The target was an OsmC family peroxiredoxin from Chloroflexota.

Target sequence: MVLHIIDEQHVRLELDHEDGLAVDGSPFGPLQMLAASLALCTASVMEDYATTAQFHLHNLAIDLTWDYAEQPYRVGQMRMQLEIGPEVPASRQKALLRAAEHQCTVHNTLTNATQIHTTMEVVGAEQA

Starting nanobody, numbered sequentially along the chain: QVQLVESGGGLVQAGGSLRLSCAASGFIKIPLSAWWYRQAPGKEREWVAAIYVLSGNTWYADSVKGRFTISRDNAKNTVYLQMNSLKPEDTAVYYCNVKAKLEDGTLERYWGQGTQVTVSA

This is the structural model for those sequences.
């Protein structure tokens, strides 16, 4: 798979004939990594569905764009557009989309509240 | 406004070759993917070929595989369809379709008006 950094608020993931993930462009910062994780999770779920439904995805692209919100400053909206090829049977297209939306752990994490606990310690202090 | 203009169609004898072009006019920031479709009289529109513009990866319908080649000229912002070993069943109006990021940041998909290809026996 290749992840293209189109700009600071847009990544595009393309399925190719290569194993693994290549990243093309910059910056590949925290928000691009967040979007990339959603795209990769979505692609993985779609490939798992295709395996179960006995077809193979050859043509998959995912465009992810996002906007910011205030109070607090955060990603407020993500938009995901999927391109699929003719190898996807027409009878399977709705189920493939449902799998992409509902079976992705990253999607479910982003759309639900997550508890984050933070601790801090200073290293290098002598223990008395 | 973005407009796609296909060109290069015409009349050709079976076994001949044509090269179709799809040029974008207007303000496209980044082209992302391009597709060729065709529609014969009285038939449904069918997909022919696709290219991911950034990677250069290509895909073809079984009916044209080995005879047609999709390509892109990044400098001219133009997508091509090289059609070799043409058959009468390739007779159709050929349409290009391009997905792109516009200057305002939106992602849109555009259709061209079509170009007629006629292959005589």
């Amino acid at each position: 798979m290749v992840l293209h950094i189109i700009d600071e608020q847009h990544v595009r993931l393309e399925l190719d004939h290569e194993d693994g993930l290549a990243v093309d462009g910059s910056p590949f910062g925290p928000l691009q990594m967040l979007a990339a994780s959603l795209a990769l999770c979505t692609a993985s779920v779609m490939e798992d569905y295709a395996t179960t439904a006995q077809f193979h995805l050859h043509n998959l692209a995912i465009d992810l764009t996002w906007d910011y919100a205030e109070q607090p400053y955060r990603v407020g909206q993500m938009r995901m557009q999927l391109e699929i090829g003719p190898e996807v049977p027409a009878s399977r297209q709705k189920a493939l989309l449902r799998a992409a939306e509902h079976q992705c752990t990253v999607h479910n994490t982003l759309t639900n509240a997550t508890q984050i606990h933070t601790t801090m310690e200073v290293v290098g202090a002598e223990q008395a | 406004q973005v407009q796609l203009v296909e060109s290069g169609g015409g009349l050709v004898q079976a076994g001949g070759s044509l090269r179709l072009s799809c040029a974008a006019s207007g303000f496209i920031k980044i082209p992302l993917s391009a597709w060729w479709y065709r529609q014969a009289p009285g038939k449904e529109r069918e997909w022919v070929a696709a290219i991911y513009v950034l990677s250069g990866n290509t895909w073809y319908a079984d009916s044209v595989k080995g005879r047609f080649t999709i390509s892109r000229d990044n400098a001219k912002n133009t997508v091509y369809l090289q059609m070799n070993s043409l058959k009468p069943e390739d007779t159709a109006v050929y349409y290009c379709n391009v997905k792109a990021k516009l200057e305002d940041g939106t992602l849109e998909r555009y259709w061209g008006q079509g170009t007629q290809v006629t292959v005589s026996a």

All structures and effects on binding were computed with a model rather than measured.

The first mutant combined L32P in CDR1 with Y52R in CDR2, and its predicted grip on the target loosened greatly. In the starting design, which remained the baseline, Leu32 lay against target Arg12, while Tyr52 rested on target Glu14 and Ala61 and hydrogen-bonded to the backbone of Leu60. The mutant could not be placed reliably. Proline may have distorted the loop, or arginine may have been a poor replacement for the aromatic ring.

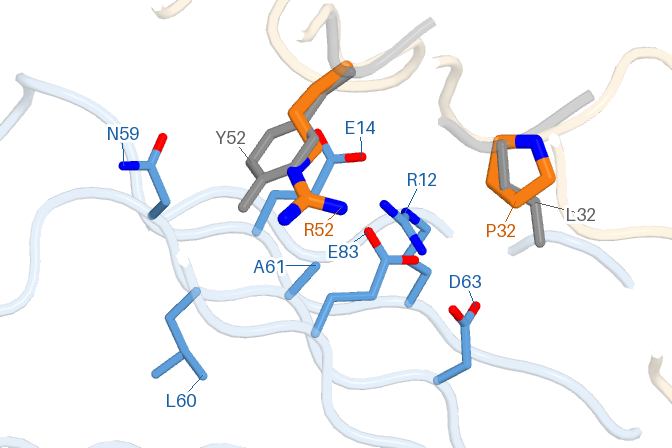
Y52R and L32P overlaid on the baseline pose near target Arg12, Glu14 and Ala61, with old side chains gray, new ones orange and target residues blue. In every panel, a dashed line is a polar contact in that particular model; the discussion ignores those that don't recur across predictions.

I30L in CDR1 with S55L in CDR2 was predicted to be highly detrimental to binding relative to the baseline. Ile30 had only grazed target Ile6, as Ser55 had target His4 and Glu14. No dependable complex emerged, and such light contacts do not explain the loss, although leucine may have been too bulky at position 55.

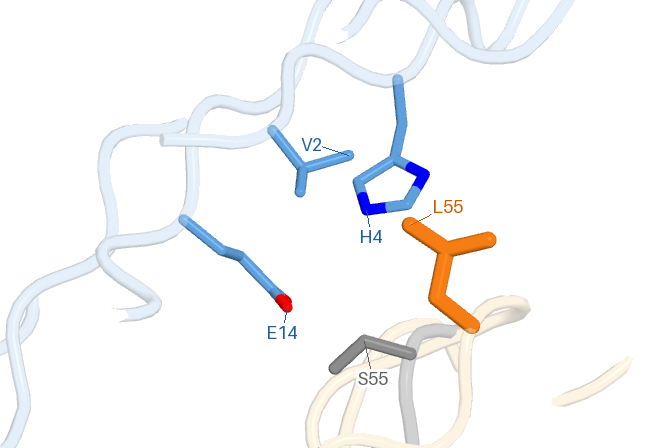
S55L beside target Val2, His4 and Glu14.

Together, S33Q, S55H and the CDR3 substitution K99R seemed to leave modelled affinity far lower. Ser33 had hydrogen-bonded to target Glu83. Lys99, despite lying near the target's positive Arg12, had formed salt bridges with Asp63 and Glu83 and a hydrogen bond to Gln81. The mutant's binding mode was uncertain, but larger side chains may have crowded this polar network even with the charge preserved.

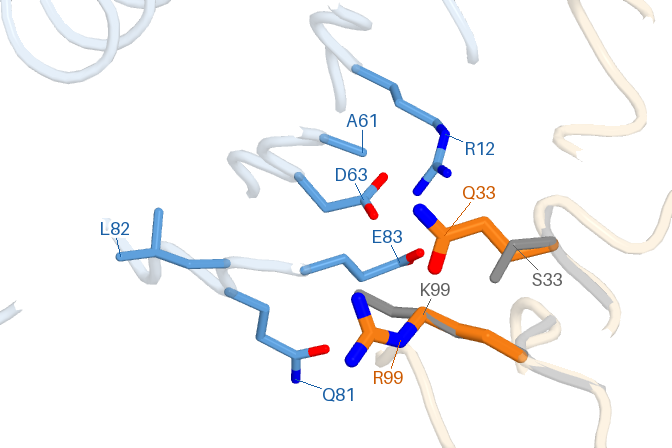
K99R and S33Q overlaid on the baseline pose near target Arg12, Asp63, Gln81 and Glu83.

With P31I in CDR1 and W59F in CDR2, the predicted grip tightened. Phe59 lay against target Asn59 as the tryptophan had, though without its hydrogen bond. Position 31 made no lasting contact before or after, but neighboring Leu32 now reached target Ile6. Removing proline may have let CDR1 settle, or the smaller ring may have fitted better. Both substitutions entered the baseline.

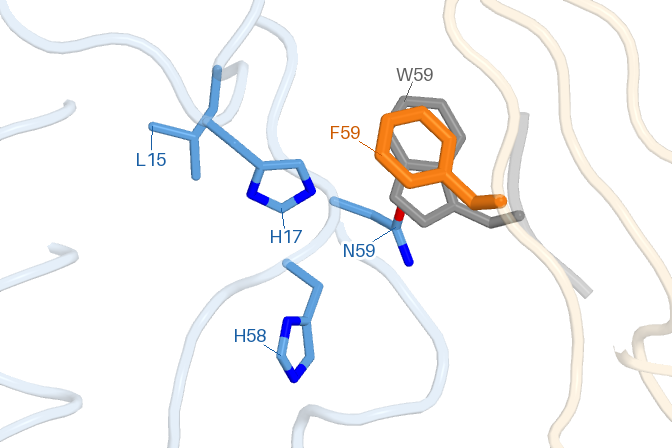
W59F beside target His58 and Asn59.

L54H with K99H was expected to harm binding severely. Leu54 in CDR2 had leaned on target His4, and Lys99 had paired with target Asp63 and Glu83. The model found no convincing placement for the mutant. Histidine is shorter than lysine and mostly uncharged, so it probably could not maintain those salt bridges, though L54H may also have contributed.

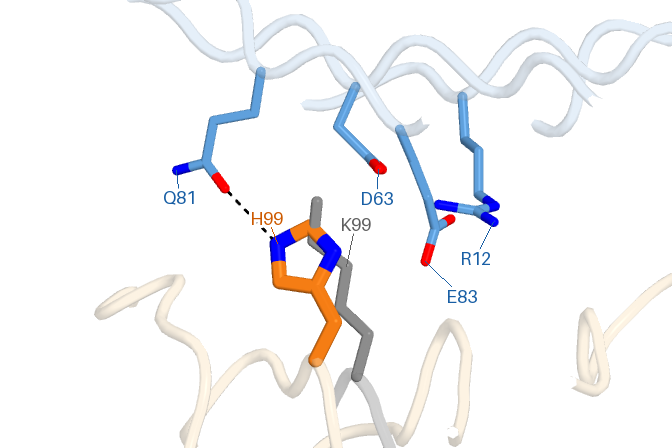
K99H among target Arg12, Asp63, Gln81 and Glu83.

L32S and F59N appeared to leave computed affinity much lower. Ser32 still touched target Arg12 but lost Ile6. The binder's new Asn59 hydrogen-bonded to the target's Asn59 in place of the ring contact, and binder Tyr52 lost its packing against target Ala61. The hydrogen bond apparently could not repay the loss of nonpolar surface.

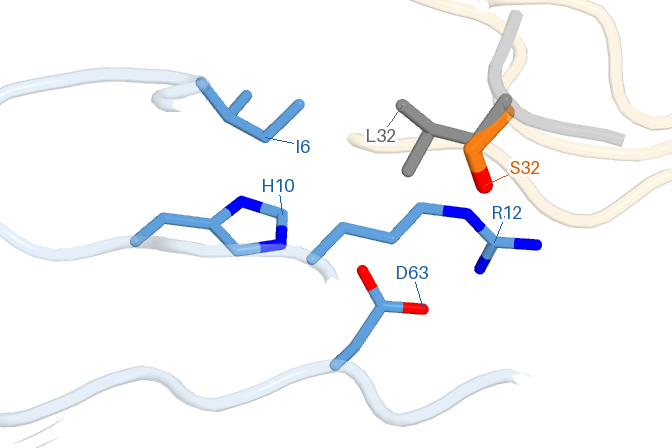
L32S near target Ile6, His10 and Arg12.

The modelled grip of the mutant carrying Y52V, K99N and L107Y loosened sharply. These substitutions removed the ring over target Glu14 and Ala61, neutralized the partner of target Asp63 and Glu83, and enlarged a CDR3 residue nestled against target His10, Asp63 and Gln81. Any of these could have hurt, and there was no trustworthy structure to distinguish them.

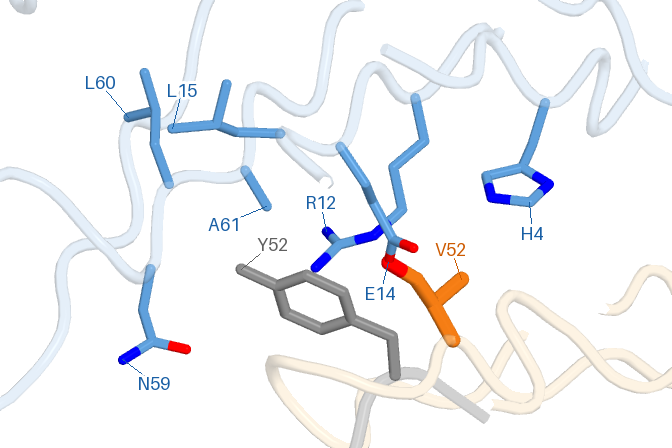
Y52V near target Glu14, Leu60 and Ala61.

L32M with F59Y was predicted to be strongly detrimental relative to the baseline. The contacts do not explain this: Met32 still met target Ile6 and Arg12, and Tyr59 still met target Asn59. Methionine's flexibility or tyrosine's added hydroxyl might have carried a cost despite the unchanged partners.

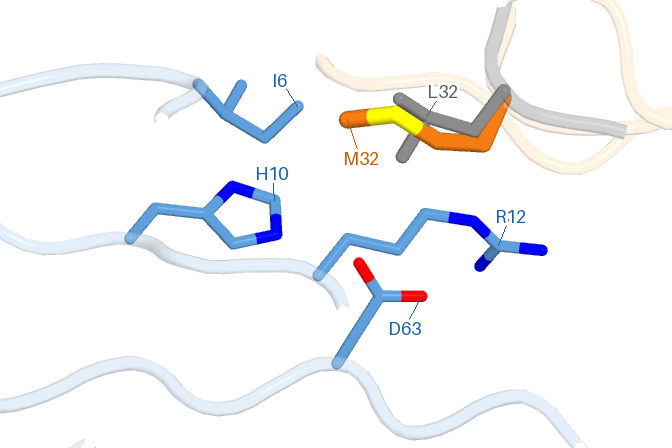
L32M near target Ile6, His10 and Arg12.

Y52W and N57R, both in CDR2, seemed to leave predicted affinity higher. Trp52 gave up tyrosine's backbone hydrogen bond but spread beyond target Glu14 and Ala61 onto Leu15, Asn59 and Leu60. Whereas Asn57 had only brushed target Asp16, Arg57 lay along it and hydrogen-bonded to its backbone. Broader aromatic coverage and a positive charge near an acidic residue could both have helped, and the pair was carried forward.

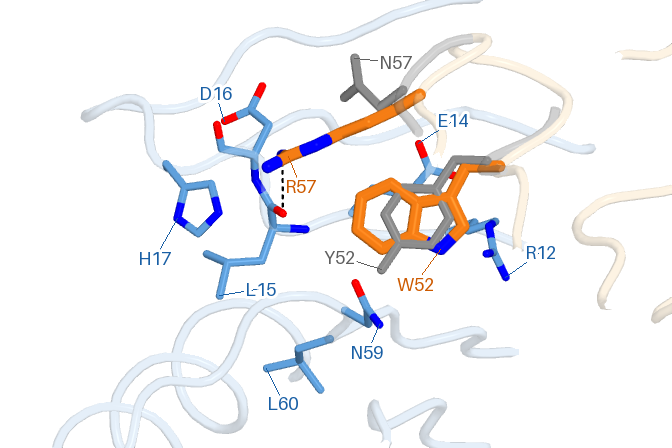
Y52W and N57R near target Glu14, Leu15, Asp16, Asn59 and Leu60.

With L32Q, S33F and L54Q, the computed grip became far looser. Polar amides replaced the leucines that had covered target Ile6, Arg12 and His4, and a bulky ring replaced the serine bonded to target Glu83. The complex could not be modelled with confidence, so lost nonpolar contact and crowding were only plausible explanations.

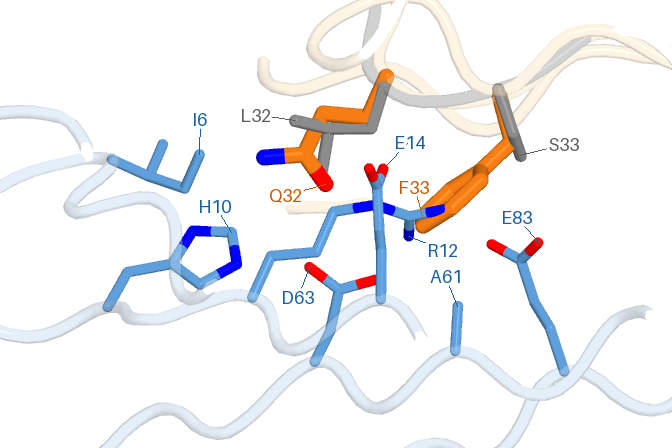
L32Q and S33F overlaid on the baseline pose near target Ile6, Arg12 and Glu83.

The combination of K29R, W52M and L107E was expected to be very damaging to binding. Lys29 in CDR1 had formed a salt bridge with target Asp7, Trp52 had covered the patch around target Glu14, and Leu107 had rested against target His10, Asp63 and Gln81. The new contacts were unresolved. Arginine preserved the charge, so losing the ring or bringing glutamate near target Asp63 seemed likelier causes.

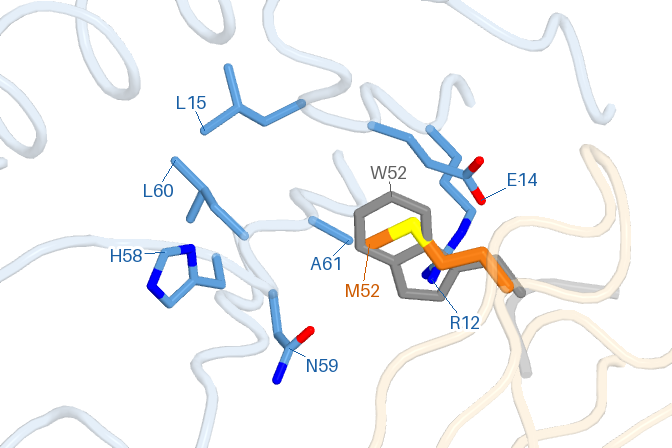
W52M near target Glu14, Leu15, Asn59, Leu60 and Ala61.

I30K and K101R appeared to leave modelled affinity about where it was. Lys30 pressed more closely on target Ile6. In CDR3, Arg101 also reached that residue while keeping lysine's salt bridge to target Asp7 and hydrogen bond to His10. Elsewhere, binder Trp52 and Arg57 gained hydrogen bonds but lost packing against target Leu15 and Asp16, respectively. Gains and losses may have cancelled, and neither substitution was kept.

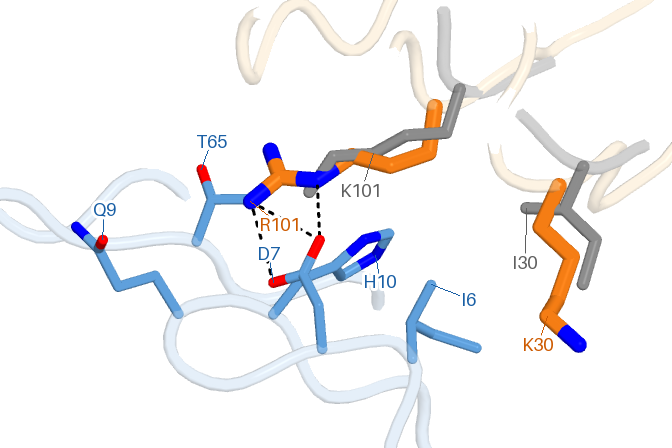
K101R and I30K near target Ile6, Asp7 and His10.

The predicted grip of the K101S and L107H mutant weakened greatly. Ser101 lost the salt bridge to target Asp7 and the hydrogen bond to His10. His107 touched target Thr65 instead of Asp63, and its backbone no longer bonded to Gln81, while binder Leu32 lost contact with target Arg12. New contacts in CDR2 apparently could not make up for these losses.

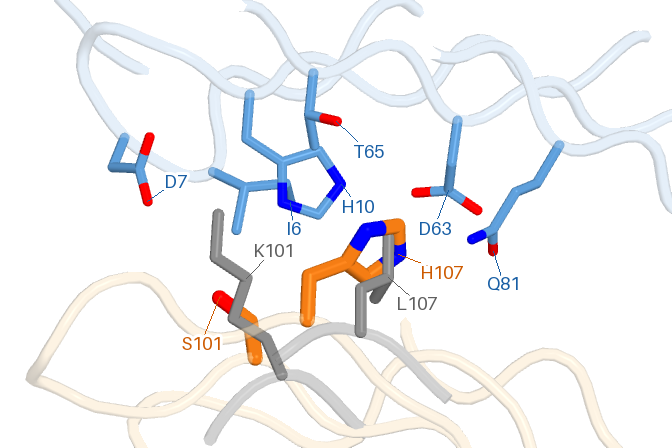
L107H and K101S near target Asp7, His10, Asp63, Thr65 and Gln81.

L32K with R57V was computed to be highly unfavorable for binding relative to the baseline. It put a charge where Leu32 had met target Ile6 and Arg12, and removed the long side chain that reached target Asp16. No reliable arrangement was found. Repulsion from target Arg12 was a reasonable suspect, but its effect could not be separated from that of R57V.

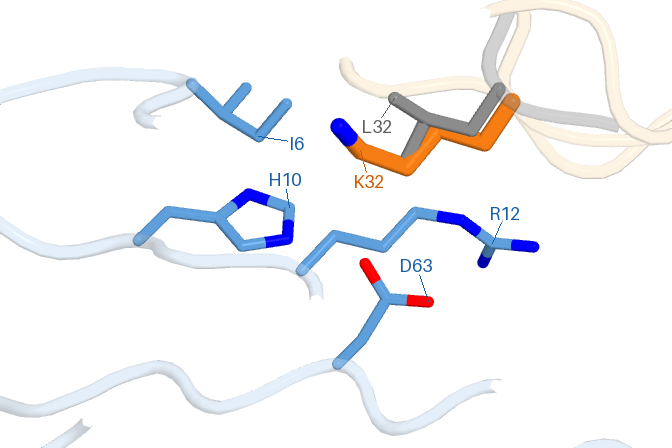
L32K near target Ile6, His10 and Arg12.

I30E, W52F and L107M seemed to leave predicted affinity far lower. Glu30 lost the faint contact with target Ile6, and Met107 retained leucine's packing partners without the backbone hydrogen bond to target Gln81. Phe52 still covered target Glu14, Asn59 and Ala61 but no longer Leu15 or Leu60. The smaller ring and more flexible methionine may each have fitted less snugly.

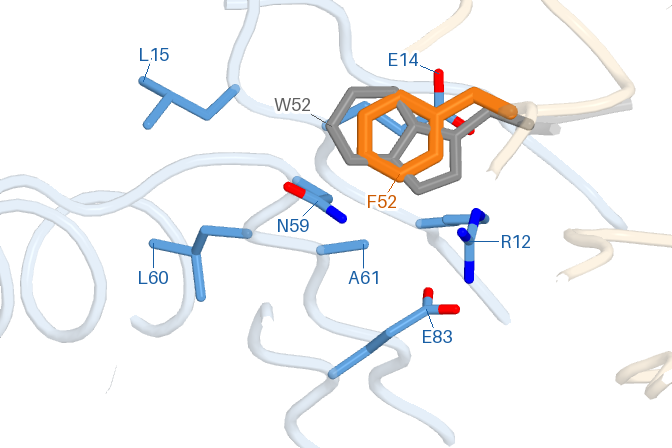
W52F near target Glu14, Leu15, Asn59, Leu60 and Ala61.

With K101L and R109K, both in CDR3, the modelled grip loosened. Leu101 stayed against target His10 but could neither hydrogen-bond to it nor pair with Asp7. Arg109 had formed a salt bridge with target Glu83, whereas the shorter lysine made no persistent contact. Hydrogen bonds appeared elsewhere, including one from binder Ser33 to target Arg12, but seemingly did not offset the lost charge pairs.

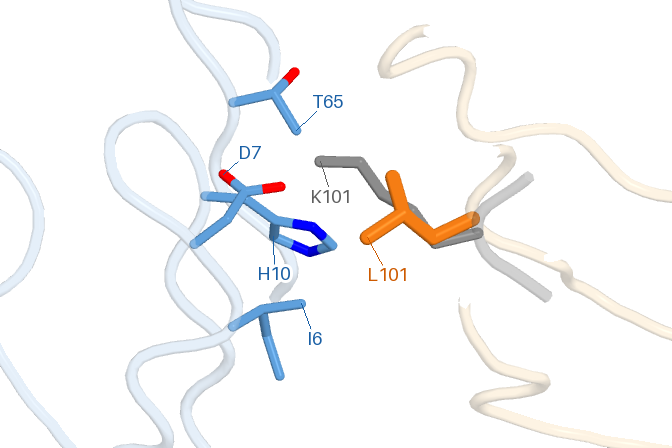
K101L near target Ile6, Asp7 and His10.

L32I, K101R and G105R together were predicted to benefit binding relative to the baseline. Ile32 kept target Ile6 and Arg12 and added His10. Arg101 preserved the bonds to target Asp7 and His10 and reached Ile6. Where glycine had made no stable contact, Arg105 in CDR3 lay against target Gln9 and hydrogen-bonded to it. Binder Leu54 also gained contact with target Ile6. Because K101R had earlier been part of a neutral pair, L32I or G105R may have mattered more, but none was tested alone. All three were kept.

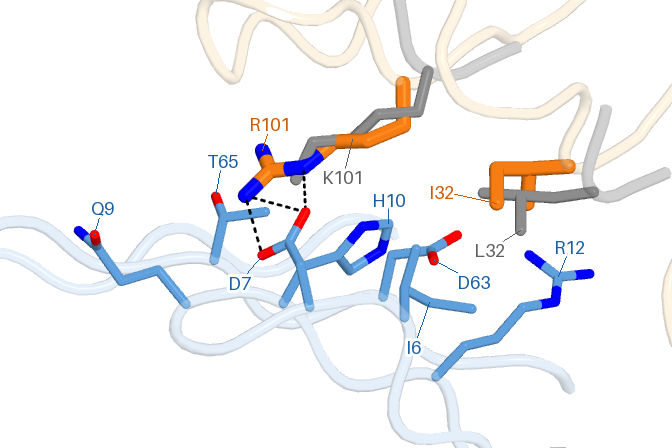
K101R and L32I near target Ile6, Asp7, Gln9, His10 and Arg12.

The best design carried P31I, L32I, Y52W, N57R, W59F, K101R and G105R. Its interface was modelled with confidence, and it was predicted to bind far better than the starting nanobody.

Final sequence: QVQLVESGGGLVQAGGSLRLSCAASGFIKIIISAWWYRQAPGKEREWVAAIWVLSGRTFYADSVKGRFTISRDNAKNTVYLQMNSLKPEDTAVYYCNVKARLEDRTLERYWGQGTQVTVSA

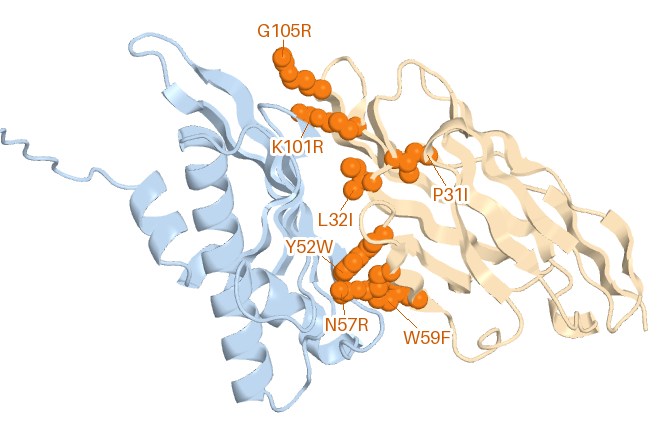
The whole final complex, with the target pale blue, the binder pale orange and side chains that differ from the start as orange spheres.

The predictions favored a binder that covered the target's strands with nonpolar side chains and met its acidic residues with positive ones. For packing, this meant a branched aliphatic residue at binder position 32 against target Ile6 and Arg12, tryptophan at 52 over Glu14 and Ala61, phenylalanine at 59 against Asn59 and Pro86, and leucines at 54 and 107 against His4 and His10, respectively. For charge pairing, it meant Lys99 at target Asp63 and Glu83, Arg109 at target Glu83, and lysine or arginine at 101 joining Lys29 at target Asp7. Arginines at 57 and 105 extended the interface to the target's loop residues Asp16 and Gln9, while small serines at 33 and 55 hydrogen-bonded to target Glu83 and Glu14.

The predictions disfavored mutants with proline, methionine or a polar residue at 32, smaller side chains at 52, bulk at 33 or 55, replacements for Leu54, Lys99 or Leu107, or no positive charge at 101. Since every mutant carried several substitutions, these preferences were inferred from combinations rather than established position by position.